# Reading a minibinder interface, side chain by side chain

The target is an anti-sigma factor antagonist from Actinomycetota: MDVDISYPGEDAAVVSVRGALDIDTASEVRAAFDTLSDRAVIRIVADLTGLEFCDSIGLSTLIVAHRRCTDAGGWVRIAGPAPFLVRLLSVVGVAEAVSMYKTVDGAVRGDADQLVPPYKDDLAA

The starting binder has 86 residues: SSVFERVYEILKEMDPEVAEAFFDFWEEPTEEGLERFLREFAKDNKELEEFVEKIIKHIKGYESEDLKILALAFFVEARDFLKKNQ

Modelled complex:
Amino acid sequence: MDVDISYPGEDAAVVSVRGALDIDTASEVRAAFDTLSDRAVIRIVADLTGLEFCDSIGLSTLIVAHRRCTDAGGWVRIAGPAPFLVRLLSVVGVAEAVSMYKTVDGAVRGDADQLVPPYKDDLAA
Amino acid sequence: SSVFERVYEILKEMDPEVAEAFFDFWEEPTEEGLERFLREFAKDNKELEEFVEKIIKHIKGYESEDLKILALAFFVEARDFLKKNQ
């Protein structure tokens, strides 16, 4: 698992996560969000294009970061979510609060044509 | 129907005791209520029991809405895990 912070502009940061985000790795991702919070960065793109796995611990780590940013007047946006993450966010009802984008650049700009829509998931199936 | 209703109905068919624990947690979301639901769900599966104990250590200080989100994510993942091992 690999975590990097980059700054595409003065107003936002990108946290890039590669590999697995789970109980064993969540602390590194949390540390990246804590670093940004200490610098008063309240607009964050979570770049998940390299994310291969995310369990419930991983998901909760992202949601806590989002809540922290929105409480401060900012946001967290997701870039490049694989279908499994789109499903999880849609089922748990978080997808309307945490916007998903096809690309990092789209997420940074907030480009409406880059949005990834939530989709229905049948819990009974 | 609400996500609560959908999950509750599935749990009721699986095990009424687990469904009741979920209902009680959802009515008044606390760390203790979540622990009880998670442990009841996982009671017959050692791998799920081990994962649940890790979750319980992780959730210190979570607000009620975050606890609900975790409960739903756990349900989806644990159910998929149980289906995979059938």

The target's site includes I23, D55 and a helix carrying S56, I57, S60, I63 and R67, along with a hydrophobic patch around V92 and a tail containing L123. The binder faces it mainly with helices 4 and 5. All structures and outcomes here are computed, with no experiment behind them.

## Helix 5 and the target helix

Problem: How does D66E with K83Q stack up against the starting binder?

Solution: Roughly level in the prediction, so neither is kept. Position 66 loses its salt bridge to target R67, and 83 its hydrogen bond to the target A125 backbone. Both contacts appear dispensable.

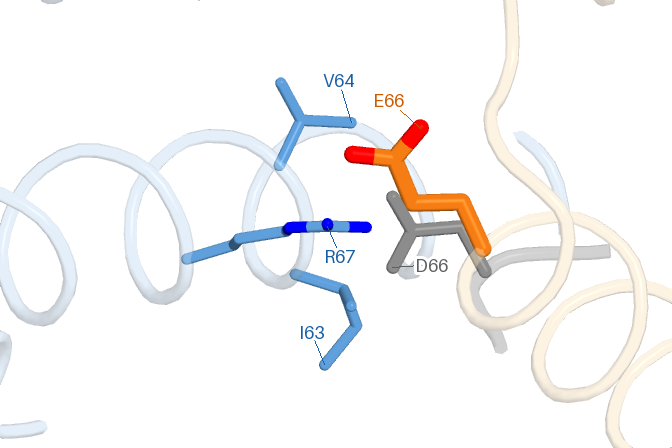
D66E near target I63, V64 and R67, with old side chains gray, new ones orange and target residues blue in these close-ups. Throughout, dashed lines are the polar contacts of just the one model drawn; some don't hold up in repeat predictions, and the text doesn't count them.

Problem: Is L70M, in helix 5, worse at binding than the starting binder?

Solution: No, it is predicted to be better, and we keep it. Both side chains pack against target S56, but flexible methionine may settle more comfortably. Salt bridges also appear from binder R6 to target D121 and from binder E63 to target R67.

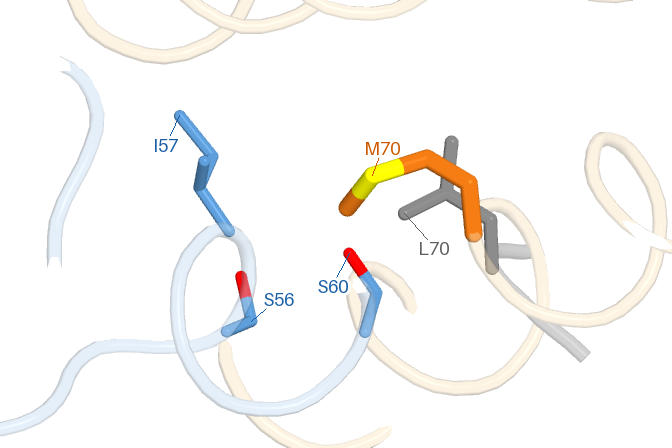
L70M beside target S56, I57 and S60.

## Around target D55 and S56

Problem: Following R6Y, K54V, A73P and E77D, how does binding compare with the best design so far?

Solution: It is predicted to be far worse, with no reliable placement on the target. Binder A73 and E77 both lay against target S56. Proline could disrupt helix 5 there, but we cannot single out one mutation.

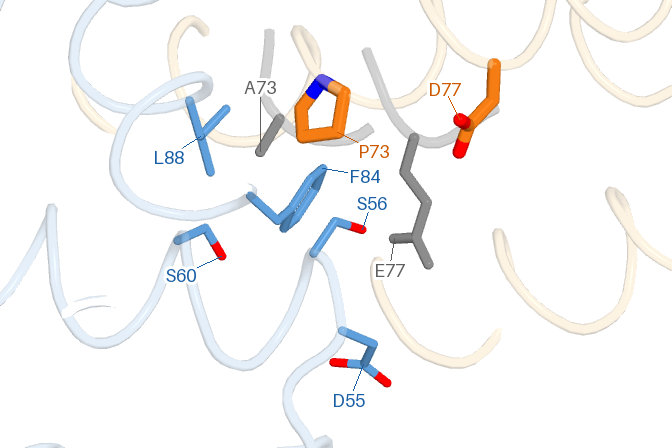
E77D and A73P, overlaid on the earlier pose, near target D55 and S56.

Problem: Imagine changing only F51Y in helix 4 and Y62M in the following loop. How would affinity compare?

Solution: Predicted affinity is higher, and both carry forward. Tyrosine keeps the ring against target I57, reaches target I23 and adds a hydrogen bond to target D55, which suits a partly polar surface. Position 62 shifts from target V64 to S60. Either mutation could be responsible.

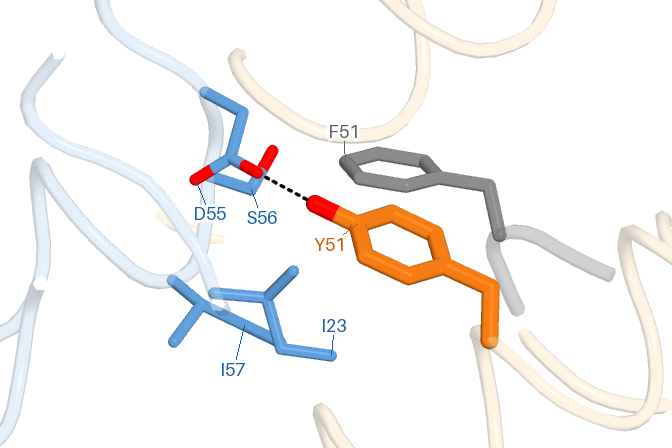
F51Y among target I23, D55, S56 and I57.

## Helix 5, from the tail to the hydrophobic patch

Problem: What happens to binding if we go with R79H?

Solution: It weakens in the prediction. Binder R79 hydrogen-bonds to the backbone of target L123, whereas histidine makes no lasting contact, probably for lack of reach.

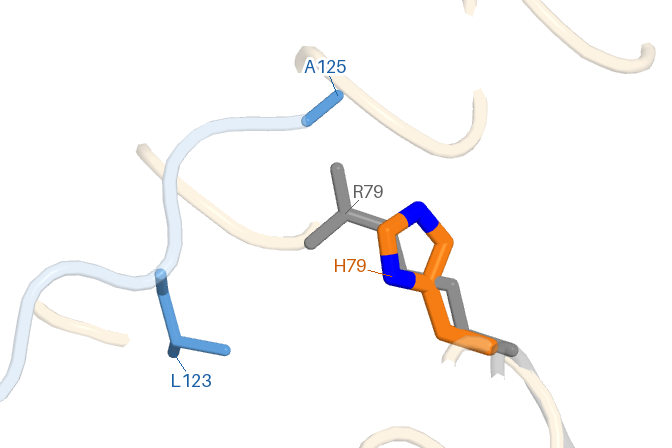
R79H near target L123 and A125.

Problem: How do Y51R, A73F, E77S and R79Y together stack up against the best design so far?

Solution: Far behind in the prediction, with no trustworthy pose. All the replaced residues were hydrogen-bonding to target D55, S56 or L123. Phenylalanine may also crowd target S56, though the causes cannot be separated.

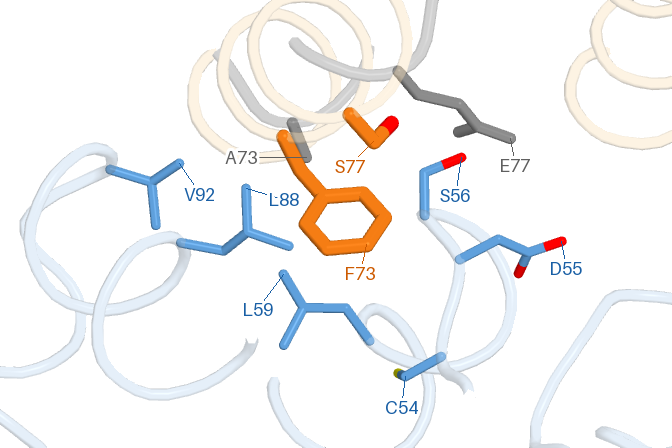
A73F and E77S near target D55, S56 and L59.

Problem: Is E77K worse at binding than the best design so far?

Solution: Yes, it is predicted to be far worse, and its placement is uncertain. Lysine might seem a natural partner for target D55. But binder E77 hydrogen-bonds to both the side chain and backbone of target S56, and lysine cannot accept such bonds, which probably matters more.

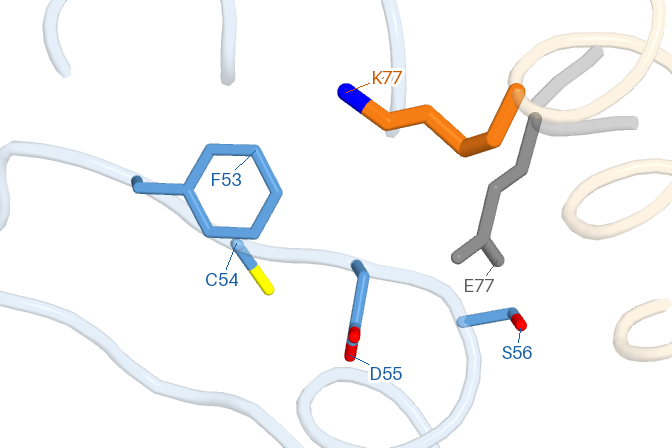
E77K beside target D55 and S56.

Problem: Following I69T and E77D, how does binding compare?

Solution: It is predicted to be worse. Binder D77 preserves the bonds to target S56. Binder T69 gains a hydrogen bond to the target V92 backbone but loses contact with target V94. Reduced hydrophobic packing is a plausible cause, though the shorter acid may contribute.

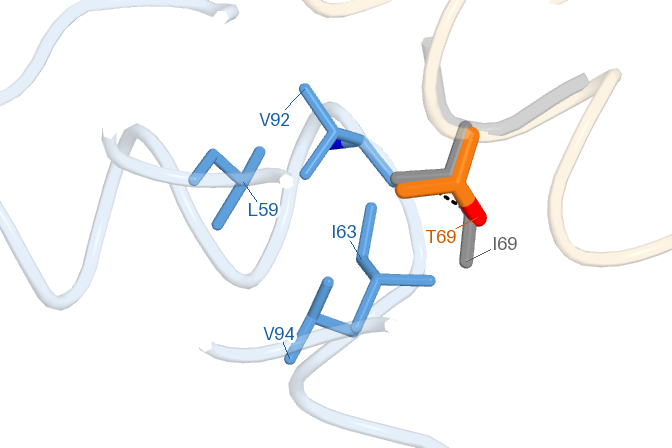
I69T among target L59, I63, V92 and V94.

Problem: Imagine changing only R79Y. How would affinity compare?

Solution: Predicted affinity is much lower. Tyrosine merely grazes target L123, and the backbone hydrogen bond is gone. As with histidine, a ring seems a poor substitute for arginine's long, flexible donor.

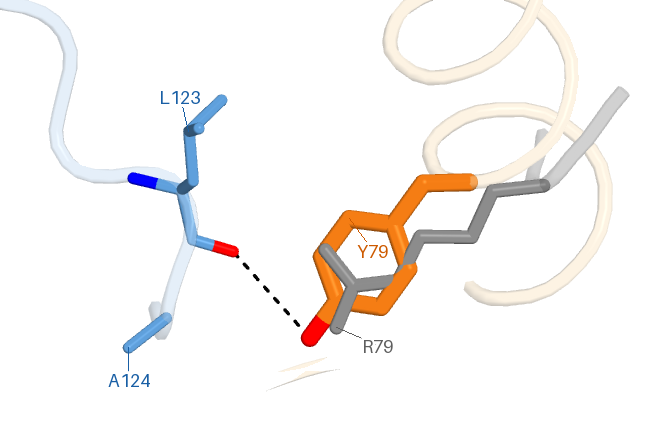
R79Y near target L123 and A124.

## Packing along the target helix

Problem: What happens to binding if we go with I55L in helix 4?

Solution: It improves in the prediction, so L55 stays. Isoleucine touched target I57, and leucine also reaches target S56. Binder Y51 gains hydrogen bonds to the backbone of both, suggesting that moving the branch point lets the helix seat better.

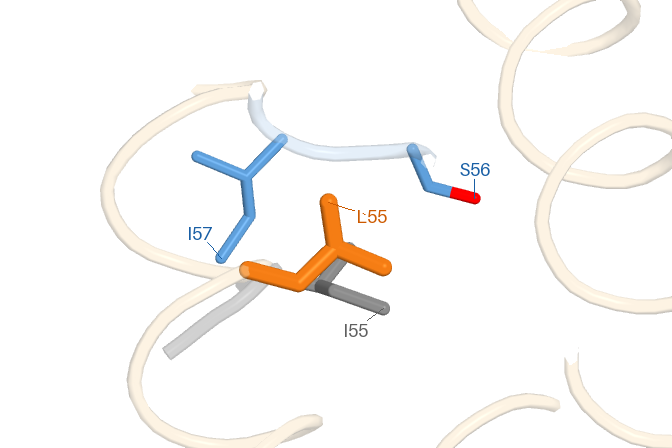
I55L against target S56 and I57.

Problem: How does M70L stack up against the best design so far?

Solution: Far behind in the prediction. By now binder M70 spans target S56, S60 and I63. Leucine loses target S56, and binder Y51 slips off target I23. The longer, unbranched chain apparently fits this stretch better.

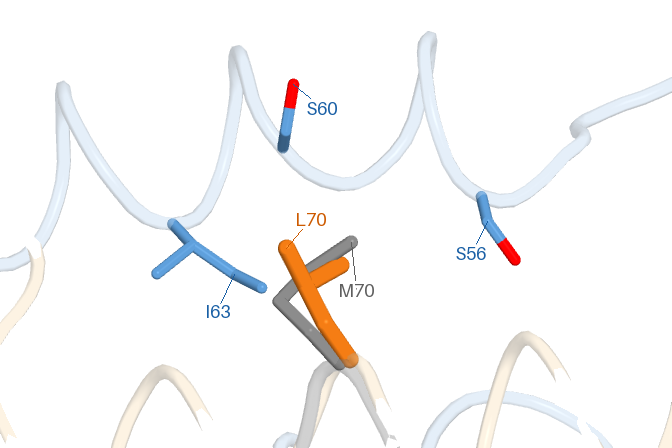
M70L beside target S56, S60 and I63.

## The binder's N-terminal region and helix 4

Problem: Is S2R worse at binding than the best design so far?

Solution: No, they are predicted to be comparable, and we leave it out. Neither side chain at this loop position has steady contact with the target.

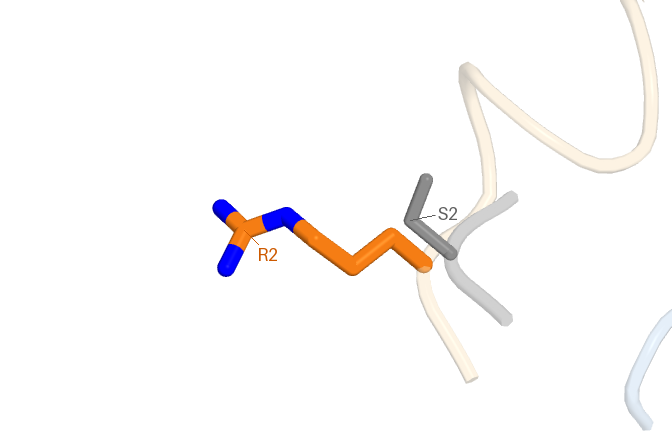
S2R, with no target residue close enough to draw.

Problem: Following R6Y and Y51E, how does binding compare?

Solution: It is predicted to be worse. Binder Y6 gains packing and a backbone hydrogen bond on the target's tail. Binder E51, however, gives up tyrosine's packing and its bonds to target D55, S56 and I57, and target D55 may repel it. That loss likely outweighs the gain.

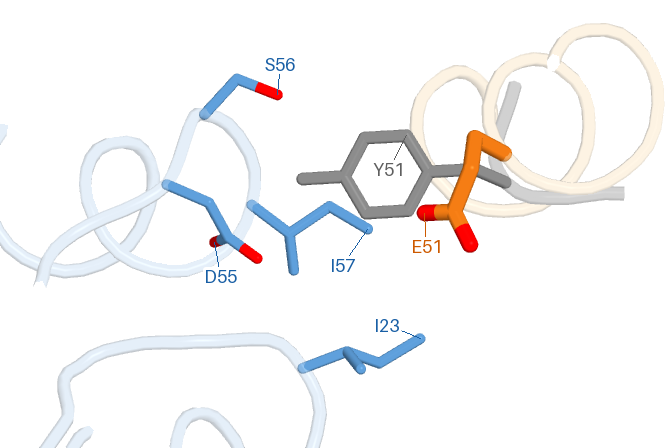
Y51E near target I23, D55, S56 and I57.

Problem: Imagine changing only V3I in helix 1. How would affinity compare?

Solution: Predicted affinity is roughly unchanged, so V3 remains. Isoleucine packs against target L123, which valine only brushed, but this peripheral contact seems to add little.

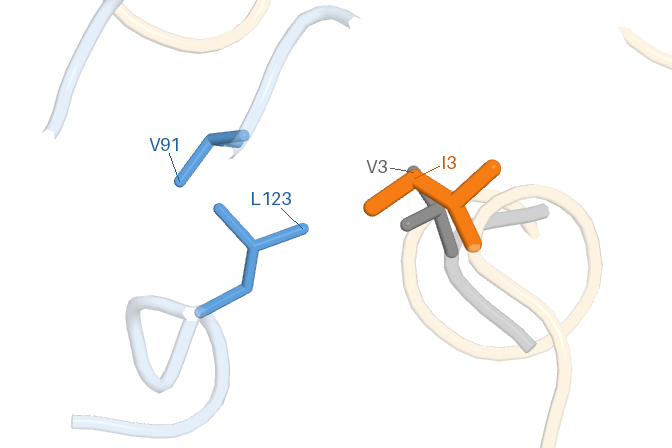
V3I near target V91 and L123.

## Polar edges and central contacts

Problem: What happens to binding if we go with R6Q, K54H, E63K and E77Q?

Solution: It improves in the prediction, and all carry forward. Binder Q77 keeps the bonds to target S56 without placing a negative charge beside target D55. Binder K63 trades a salt bridge with target R67 for one with target D71, previously a like-charged neighbor. Binder Q6 bonds to the target L123 backbone, while H54 still rests on target I23. Relieving repulsion may help, but no mutation is isolated.

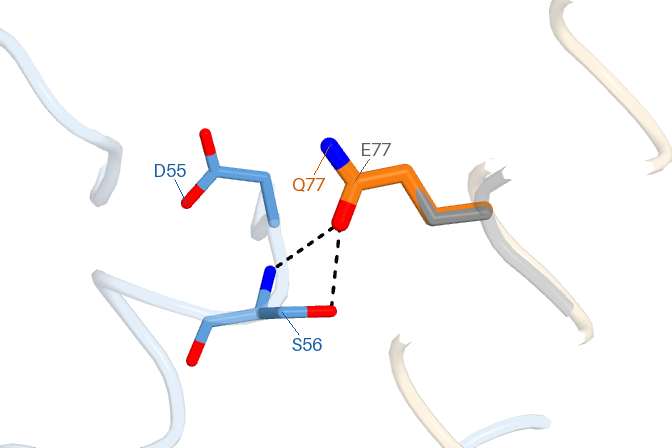
E77Q beside target D55 and S56.

Problem: How does Y51L with F75M stack up against the best design so far?

Solution: Far behind in the prediction. Leucine loses tyrosine's hydrogen bonds and only skims target S56 and I57, while the binder backbone at 73 and 74 releases target S56. Position 75 has no steady target contact either way, so Y51L is the likelier cause, though F75M could affect the fold.

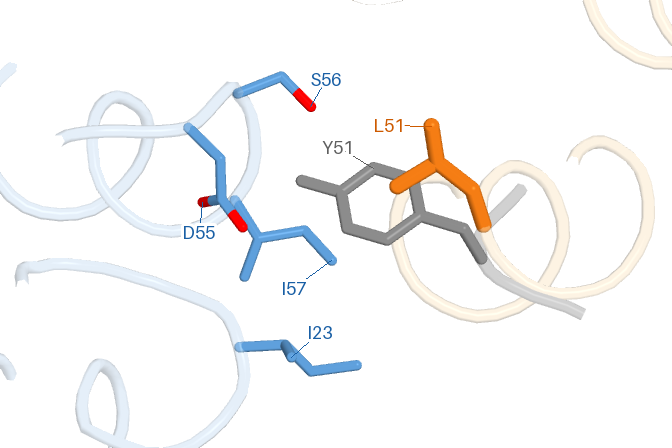
Y51L near target I23, D55, S56 and I57.

Problem: Is the design with D44G, H58A, E65S and K83L worse at binding than the best design so far?

Solution: No, they are predicted to be comparable, and none is adopted. Position 58 stops packing on target I57, and 65 loses its salt bridge to target R67, apparently at little net cost. Positions 44 and 83 stay clear of the target.

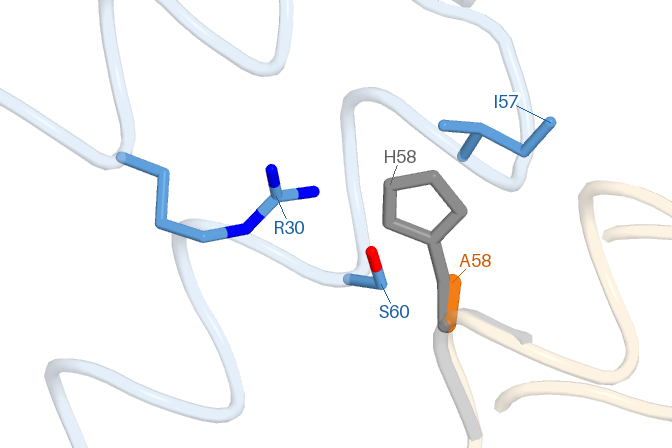
H58A near target R30, I57 and S60.

Problem: Following M62Q and M70E, how does binding compare?

Solution: It is predicted to be far worse. Both methionines packed against target S60 and I63. Binder Q62 hardly reaches target S60, and E70 hydrogen-bonds to target S56 and S60 instead of packing. Those bonds probably cannot repay the lost hydrophobic cover and a partly buried charge.

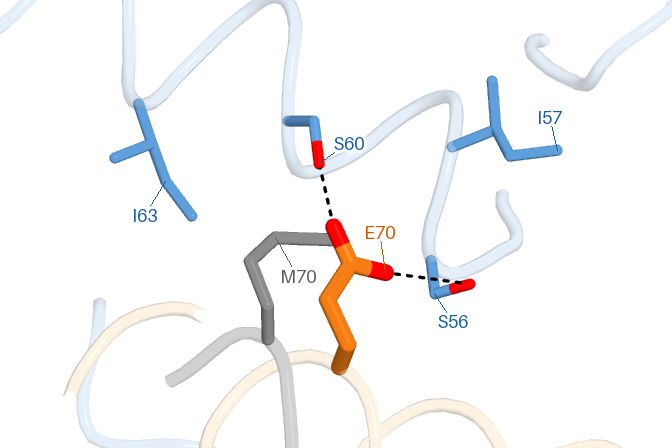
M70E among target S56, I57, S60 and I63.

## What this target wants

The best design overall carries R6Q, F51Y, K54H, I55L, Y62M, E63K, L70M and E77Q. It is predicted to bind far better than the start, with a confidently modelled interface: SSVFEQVYEILKEMDPEVAEAFFDFWEEPTEEGLERFLREFAKDNKELEEYVEHLIKHIKGMKSEDLKIMALAFFVQARDFLKKNQ

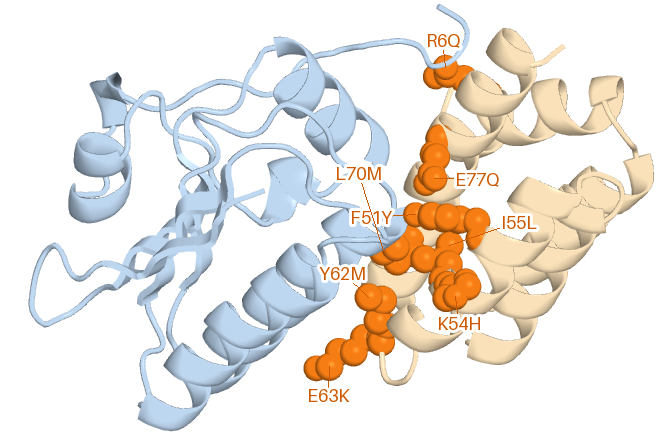
The final complex, with the target pale blue, the binder pale orange and mutated side chains as orange spheres.

Around target D55, S56 and I57, the predictions favor tyrosine at binder position 51, which both packs and hydrogen-bonds, with leucine at 55. They favor a hydrogen-bond acceptor at 77, glutamine in the best design. Small A73 is retained where the binder backbone meets target S56.

Along the target helix and toward V92 and V94, they favor hydrophobic side chains: methionine at binder position 70, with M62 and I69 alongside. At the edges, they favor binder R79 reaching the target L123 backbone, and the best design pairs K63 with target D71.

They disfavor lysine at binder position 77, rings at 79 and leucine at 70. With less certainty, since these came in combination, they also argue against losing the ring at 51, polar residues at 62, 69 or 70, and proline or bulk at 73.